# Side-chain changes in a minibinder against non-heme chloroperoxidase

The target was non-heme chloroperoxidase from Corynebacterium.

Target sequence: MTADPAAHAPEPVFIHSRGVRIHADVQGPRNAPLVLLIHGFGGGSFDFRGLMEELAGHDVRVAAVDLRGYGRSDKTPRGYDLTTAASDMAGVIRGLGYANALVVGHGYGGLVGWTLAAHEPARVRRLITISSAHPLVQTSRIARDPLGNWNRTRRILGAQLPRVPESRLTKNDAALAEKLFRAGCAPGFRDTDLYKTHAQLRRQTMLADKTAHLASEYQRWLFRIRWRPEGLMFDRTFPQRIEAPVLAIDGSMDPTYNHTVTEKSIARAHPDLSTAVLMYGTGHYPHIEDAPAVAEHVLGWVEPTA

Starting binder sequence: MKLYLVKLLRSGDPIPSYILIKAKNLDDAVKKAKKFAEKNGFKVKSIQVIPNPDELRRKSGKWRIIKIIGEDDDE

Co-folded model of the target and the binder:
């Protein structure tokens, strides 16, 4: 007997923490370990619909959040930095009734996951990053070779310009959002119905009130702290290694992938258990492009090893 | 040298096979993996760094390992 779809369907949950309401789509048994899914730039909890479908019926509780400024979460005037985003996620974990979670972060959501693991290690049992990097590795790479990394960092550098990236993100019915998504996807994925669905969702995300501006604020903060005293203070909040084991997932066709960045990031995590996997046939969005394969990695990472 | 676990699929076979590769770095592992896959009719699905041998021993029963490559790096 297949499970009743309604019994396993995601439910919206709104978590209030320190005056901010964060939305999450939640599914799975309340007594199972928590998997927290954090989207990146231009995304939302919807990025994880395919992954959540693959995880349905397994003994895990899964929560896909909308970061502050996105989707159904509050759009506050401030709070678009990694420290605040990590604190928001800690609040979500506790608000769902959990002491800790397996955290899965894509892109910017991976940076949030690393920050959470560094600032509140008791909240992060294990970390999976998808197409992401350790925050200090990411910012050091941009500073050392901005011209050599121009194509891979264009989204970050574009967002640092005054209002041009914001207006570019909404122009022509948010056509740029789709262009960026397409450029990140593997060619074979671009002609699928799933691609078309997600491309439209990404356009809708940028067209939602204030979202293009607020999404850009996350990127502007990340880039600016390299040149400000606050950046030194932020850098000092990171241990040489976080306690949590990290699995870094990257797609072989991701134009932003850099093996050295992944190696340097993993070196900042649990030395015996942390690792990286390169998935062939996917681009920047493995959790969308090949949700079954990502689900296998998530399930394998839920239970701690002796 | 590092140890890499390579997931392989053969056309029409949903059950993956795995190989272990000793290599200097990821680029070297990729070359060896693609060469083996092409010769034997597989597609490479993923390449994973194994952080230490104890982790491999603990999990080896979960992977159908069909070959270990490393003794003949250059052929």
């Amino acid at each position: 007997m297949t499970a009743d779809p309604a019994a396993h369907a995601p439910e919206p949950v709104f978590i209030h923490s320190r005056g901010v309401r964060i939305h999450a789509d939640v599914q799975g048994p309340r007594n199972a370990p928590l998997v927290l899914l954090i989207h990146g730039f231009g995304g939302g909890s919807f990025d994880f619909r395919g992954l959540m479908e693959e995880l349905a019926g397994h003994d895990v509780r899964v929560a896909a959040v909308d970061l502050r400024g996105y989707g159904r979460s509050d759009k506050t005037p401030r709070g678009y930095d990694l420290t605040t985003a990590a604190s928001d996620m800690a609040g979500v974990i506790r608000g769902l009734g959990y002491a800790n979670a397996l955290v899965v972060g894509h892109g910017y959501g991976g940076l949030v996951g690393w920050t959470l693991a560094a600032h509140e290690p008791a909240r992060v049992r294990r970390l999976i990053t998808i197409s992401s990097a350790h925050p200090l590795v990411q910012t050091s790479r941009i500073a050392r070779d901005p011209l050599g990394n121009w194509n891979r960092t264009r989204r970050i550098l574009g967002a640092q310009l005054p209002r041009v990236p914001e207006s570019r993100l909404t122009k022509n019915d948010a056509a740029l959002a789709e262009k960026l998504f397409r450029a990140g996807c593997a060619p074979g994925f671009r002609d699928t119905d799933l691609y078309k669905t997600h491309a439209q969702l990404r356009r809708q995300t940028m067209l939602a009130d204030k979202t293009a501006h607020l999404a850009s604020e996350y990127q502007r903060w990340l880039f600016r702290i390299r040149w400000r005293p606050e950046g030194l203070m932020f850098d000092r909040t990171f241990p040489q290694r976080i306690e949590a084991p990290v699995l870094a997932i990257d797609g072989s066709m991701d134009p932003t992938y850099n093996h050295t960045v992944t190696e340097k990031s993993i070196a900042r995590a649990h030395p015996d258990l942390s690792t990286a996997v390169l998935m062939y046939g996917t681009g920047h969005y493995p959790h969308i492009e090949d949700a079954p394969a990502v689900a296998e990695h998530v399930l394998g990472w839920v239970e701690p090893t002796a | 040298m590092k140890l890499y676990l390579v997931k392989l699929l053969r056309s029409g076979d949903p059950i993956p096979s795995y190989i272990l590769i000793k290599a200097k770095n990821l680029d070297d592992a990729v070359k060896k993996a693609k060469k083996f896959a092409e010769k034997n009719g597989f597609k490479v699905k993923s390449i994973q760094v194994i952080p230490n041998p104890d982790e491999l021993r603990r999990k080896s029963g979960k992977w159908r390992i069909i070959k270990i490559i490393g003794e003949d790096d250059d052929e």

Every structure and outcome described here was predicted by a model, and none was measured experimentally.

## Candidate 1

V30F/K34I/V44Y/Q48K replaced binder Val44, which lay against target Tyr280, Val30 and Lys34, which grazed that ring, and Gln48, which rested on target Val277. With these substitutions, predicted binding was greatly reduced.

The model could not place the binder reliably. Larger side chains may have crowded target Tyr280, though no single cause was isolated. The starting design remained the parent sequence.

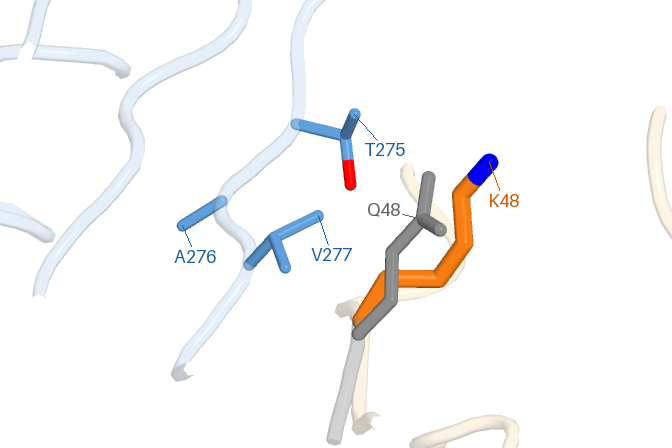
Binder Q48K is shown with the old side chain gray, the new one orange, and target Thr275, Ala276 and Val277 blue. In every panel, a dashed line is a polar contact in that particular model; only those that persist from model to model count as bonds in the text.

## Candidate 2

In K7Q/V44L/Q48R/P51G, binder Lys7 had formed a salt bridge with target Glu296, while Val44, Gln48 and Pro51 had touched target Tyr280, Val277 and the Asp272–Thr275 stretch, respectively. The computed effect was much weaker binding.

No dependable complex emerged, and the candidate was dropped. Replacing rigid proline with flexible glycine could have contributed by loosening the binder's loop.

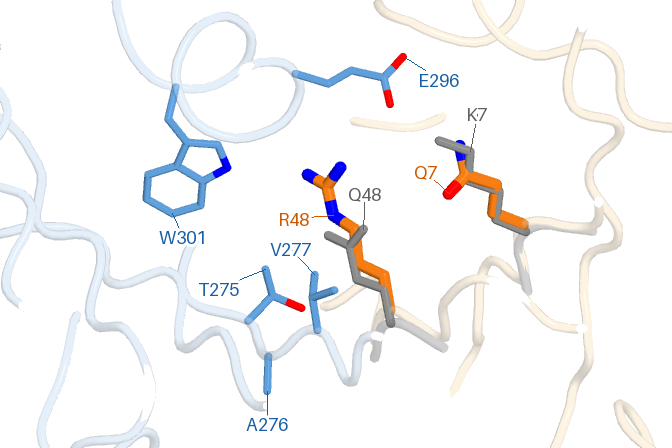
Binder Q48R/K7Q is shown with target Val277, Glu296 and Trp301.

## Candidate 3

L26V/Q48H changed binder Leu26, on the first helix against target His259, and Gln48, on the third strand against target Val277. The modelled grip loosened.

Val26 still reached target His259, but His48 only brushed the target strand, and binder Pro51 lost touch with target Asp272 and Leu273. The strand and following loop perhaps sat less snugly. Neither substitution was kept.

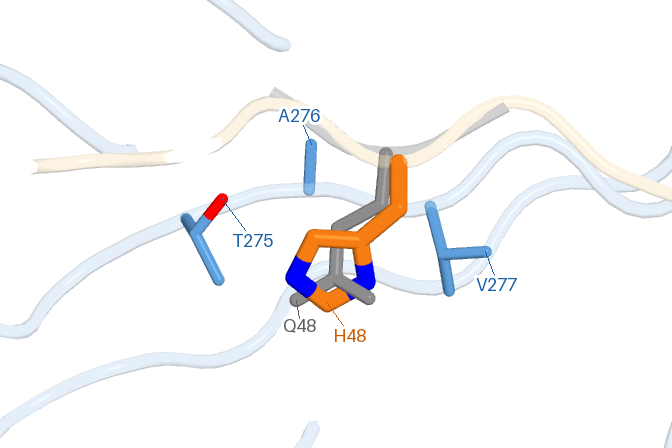
Binder Q48H is shown with target Thr275, Ala276 and Val277.

## Candidate 4

Y18R/K34D/Q48H/K62Q altered binder Lys34, at the fringe of target Tyr280, and Gln48, on target Val277; Tyr18 and Lys62 had no lasting target contacts. Binding was predicted to be enhanced, and this became the parent sequence.

Asp34 lay against target Tyr280 and hydrogen-bonded to it, while His48 rested on target Val277. Binder Asn25 gained contact with target His259, and Leu26 gained packing and a backbone hydrogen bond with target Glu263, although binder Lys7 lost its salt bridge. A carboxylate is a good acceptor for a tyrosine hydroxyl, so Asp34 plausibly helped, but the gain belonged to the whole set.

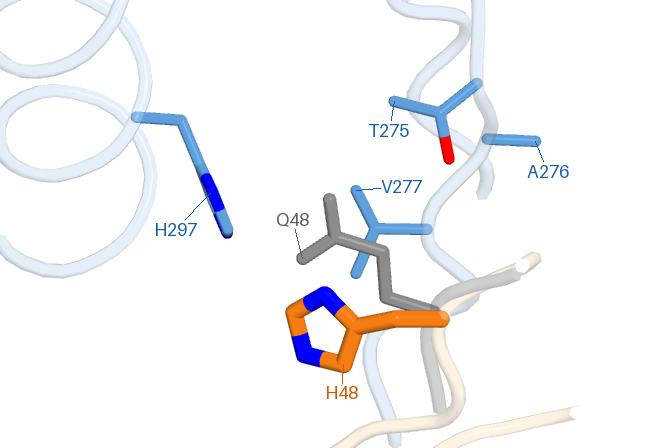
Binder Q48H is shown with target Thr275, Ala276, Val277 and His297.

## Candidate 5

I21V/I47V/P51D/E55L replaced binder Ile47, which paired backbones with target Leu278 and leaned on target Tyr280, and Pro51, which touched target Asp272 and Thr275. Ile21 and Glu55 had no regular target partners. The effect on predicted binding was a large loss, so the parent sequence stayed.

Val47 kept the backbone pairing but lost target Tyr280, Asp51 only skimmed the target, and binder Leu26 stopped packing against target Glu263. Valine may have been too short, and aspartate may have been repelled by target Asp272.

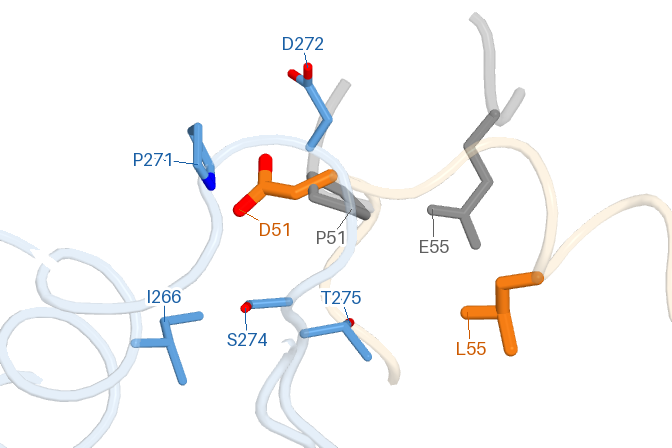
Binder P51D/E55L is shown with target Ile266, Asp272 and Thr275.

## Candidate 6

N25D/L26V changed binder Asn25 and Leu26, both against target His259, with Leu26 also engaging target Glu263. The predicted grip neither tightened nor loosened appreciably, and the parent sequence was retained.

Both new residues touched His259, but Val26 lost Glu263. Binder Lys2 formed a salt bridge with that glutamate, and binder Asp27 exchanged packing for a hydrogen bond to His259. Gains and losses seemingly balanced.

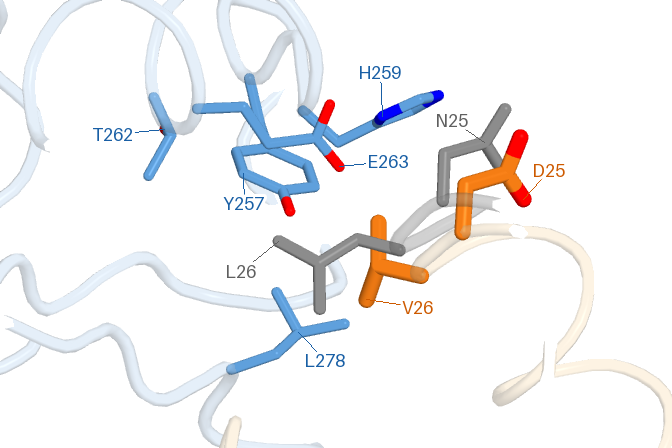
Binder L26V/N25D is shown with target Tyr257, His259 and Glu263.

## Candidate 7

L26K/D27R/D34Y/V44F replaced binder Leu26 and Asp27, both beside target His259, and Asp34 and Val44, both against target Tyr280. With these applied, expected binding fell sharply, and the set was discarded.

The binder had no trustworthy placement, so contacts could not explain the loss. Long cations near His259 and extra rings around Tyr280 were both possible causes.

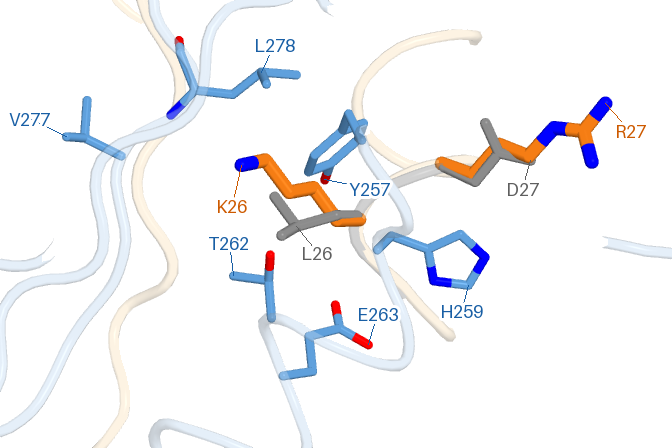
Binder L26K/D27R, overlaid on the parent sequence's pose, is shown with target His259 and Glu263.

## Candidate 8

In K2H/L26H/D27E/K45S, binder Leu26 and Asp27 had touched target His259, Lys45 had paired backbones with target Tyr280, and Lys2 had no persistent partner. Relative to the parent sequence, which stayed, the variant greatly reduced computed binding.

Its position on the target was uncertain. A rigid, polar histidine may have fitted poorly where leucine had been, but it was not tested alone.

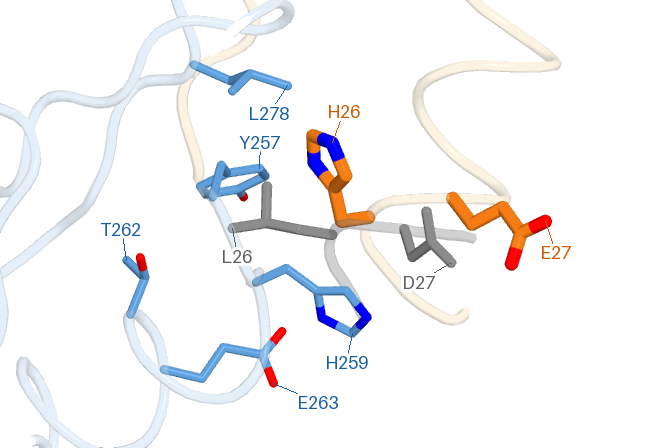
Binder L26H/D27E is shown with target His259, Thr262 and Glu263.

## Candidate 9

P51E/N52G changed the binder loop where Pro51 touched target Asp272 and Thr275, and Asn52 hydrogen-bonded to the Asp272 backbone. The modelled grip loosened greatly, and the pair was dropped.

No convincing bound arrangement was found. The loop probably became more flexible while bringing a negative charge toward an acidic target residue.

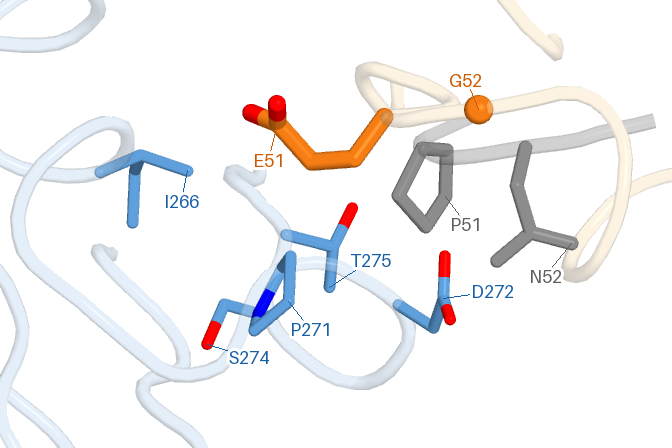
Binder P51E/N52G is shown with target Asp272, Ser274 and Thr275.

## Candidate 10

H48I/P51N replaced binder His48, on target Val277, and Pro51, on target Asp272 and Thr275. With both applied, predicted binding was much reduced, leaving the parent sequence unchanged.

Ile48 kept the Val277 contact. Asn51 hydrogen-bonded to the backbone of target Ser274 but lacked proline's packing, and binder Leu26 no longer packed against target Glu263. The new bond apparently could not offset those losses.

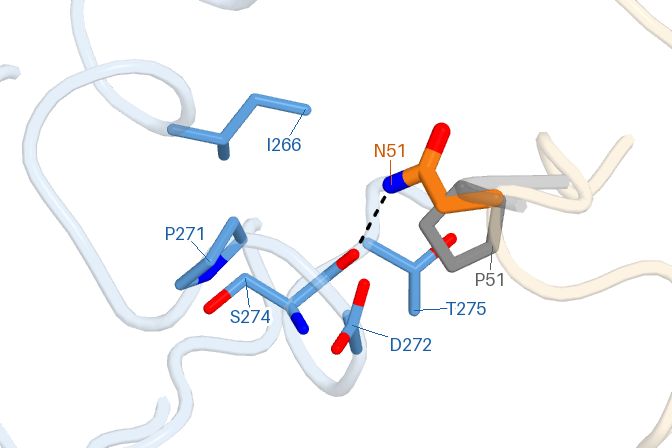
Binder P51N is shown with target Asp272, Ser274 and Thr275.

## Candidate 11

K45E/I47Q altered binder Lys45 and Ile47, whose backbones paired with target Tyr280 and Leu278, respectively; Ile47 also lay against Tyr280. The computed effect was a steep decline in binding, and neither substitution was kept.

The complex could not be modelled with confidence. Isoleucine favors strands and offers nonpolar surface, so glutamine may have undermined both pairing and packing.

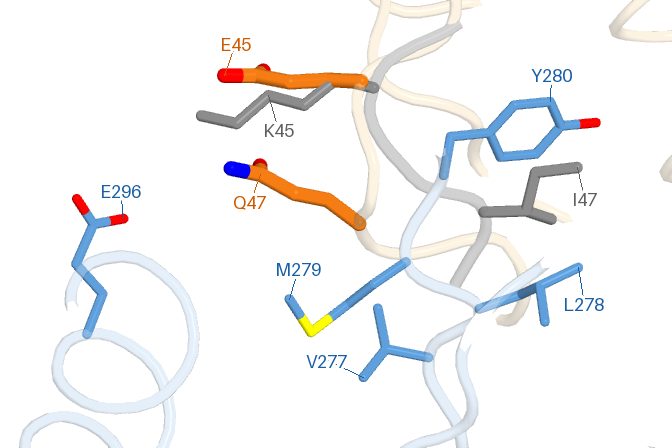
Binder I47Q/K45E, overlaid on the parent sequence's pose, is shown with target Leu278, Tyr280 and Glu296.

## Candidate 12

R10N/F42L/I47V/P51E changed binder Arg10 and Phe42, which lacked stable target contacts, along with Ile47, at target Leu278 and Tyr280, and Pro51, at target Asp272 and Thr275. The predicted grip became far looser, and the parent sequence stood.

There were no reliable contacts to inspect. As in candidate 5, a shorter residue 47 accompanied an acidic residue 51, suggesting a shared cause.

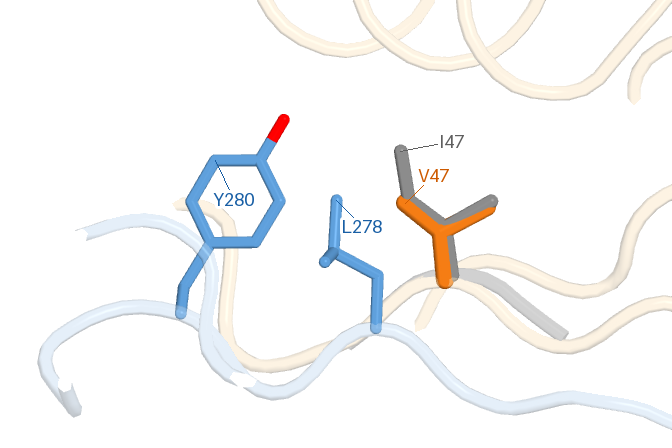
Binder I47V is shown with target Leu278 and Tyr280.

## Candidate 13

L5N/V49L replaced binder Leu5, which had no sustained target contact, and Val49, which rested on target Ala276 and hydrogen-bonded through its backbone to target Thr275 and Ala276. With this pair, modelled binding was enhanced, and it became the parent sequence.

Leu49 kept the backbone bonds but not the Ala276 packing, and Asn5 found no regular target partner. The contacts did not explain the gain, and neither substitution could be credited alone.

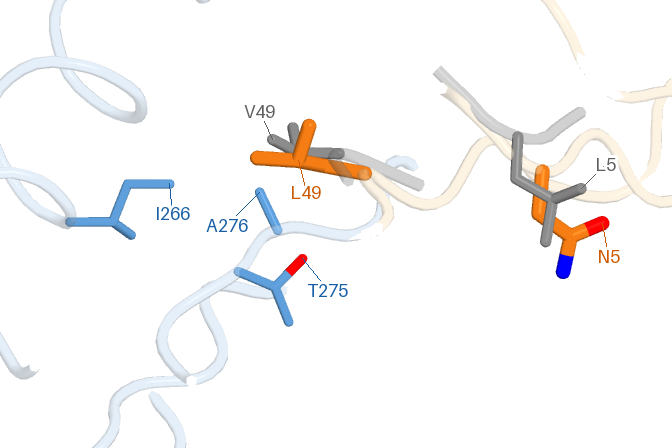
Binder V49L/L5N is shown with target Ile266, Thr275 and Ala276.

## Candidate 14

S46D/I47W changed binder Ser46, which lightly brushed target Val277–Tyr280, and Ile47, the partner of target Leu278 and Tyr280. The variant lowered predicted binding by a wide margin and was set aside.

Asp46 touched target Val277, while Trp47 kept the backbone pairing and spread over target Ser252, Leu278 and Tyr280. Binder Leu26 reached target Leu278, and Lys45 formed a salt bridge with target Asp290. However, binder Asp34 and Val44 both lost Tyr280, suggesting that the bulky indole displaced more valuable interactions.

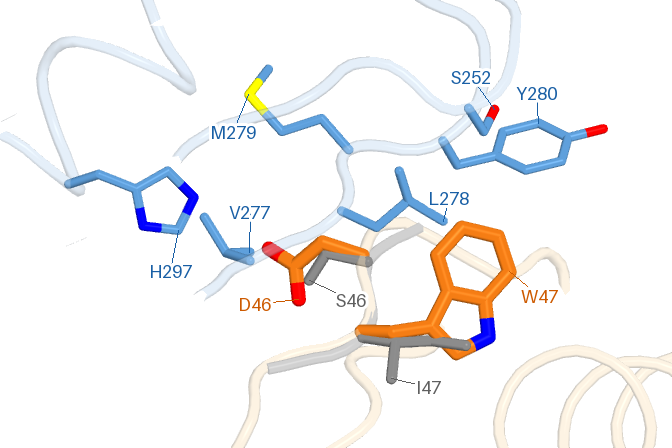
Binder I47W/S46D is shown with target Ser252, Val277, Leu278 and Tyr280.

## Candidate 15

In N25S/L49V/N52G/R58N, binder Asn25 had touched target His259, Leu49 had bonded to target Thr275 and Ala276, and Asn52 to target Asp272; Arg58 had no consistent partner. The computed grip loosened, so the parent sequence stayed.

The binder shifted. Val49 lay against target His259 and Ala276, and the Gly52 backbone bonded to target Thr275. Binder Ser25 and Asp27 lost His259, Leu26 its bond to target Glu263, and Asp34 its packing against target Tyr280. New salt bridges to target Glu263 and Asp290 apparently did not compensate.

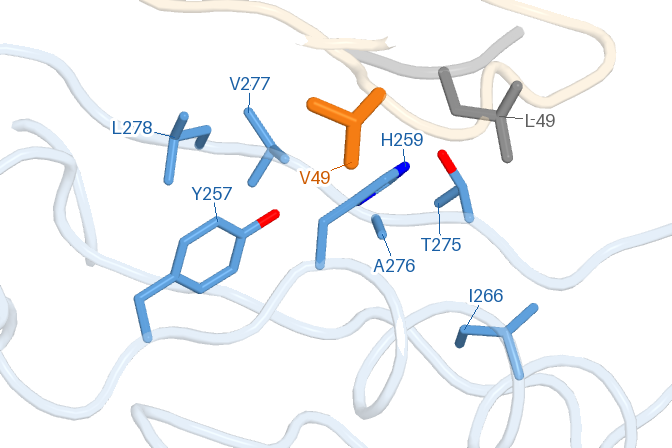
Binder L49V is shown with target His259, Thr275 and Ala276.

## The final design and what the target favored

Candidate 13 was the best design, carrying L5N/Y18R/K34D/Q48H/V49L/K62Q. It was predicted to bind far better than the start, with a confidently modelled interface.

Final binder sequence: MKLYNVKLLRSGDPIPSRILIKAKNLDDAVKKADKFAEKNGFKVKSIHLIPNPDELRRKSGQWRIIKIIGEDDDE

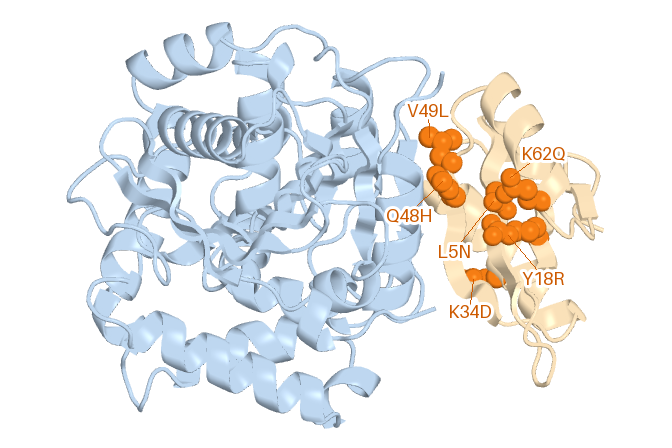
The final complex is shown with the target pale blue, the binder pale orange, and side chains differing from the start as orange spheres.

The predictions favored a binder strand whose backbone, at positions 45, 47 and 49, paired with target Tyr280, Leu278 and Ala276. Around target Tyr280, they favored modest branched side chains, Val44 and Ile47, with Asp34 as a hydrogen-bond partner. The best binder also placed His48 against target Val277, carried leucine at 49, and held Asn25, Leu26 and Asp27 against target His259. In its loop, rigid Pro51 supplied packing and Asn52 bonded to the backbone of target Asp272.

The predictions disfavored candidates that replaced binder Pro51 or Ile47, enlarged Val44, or introduced lysine or arginine at 48, lysine or histidine at 26, or glycine at 52. Because substitutions always came in groups, each of these preferences remained an inference.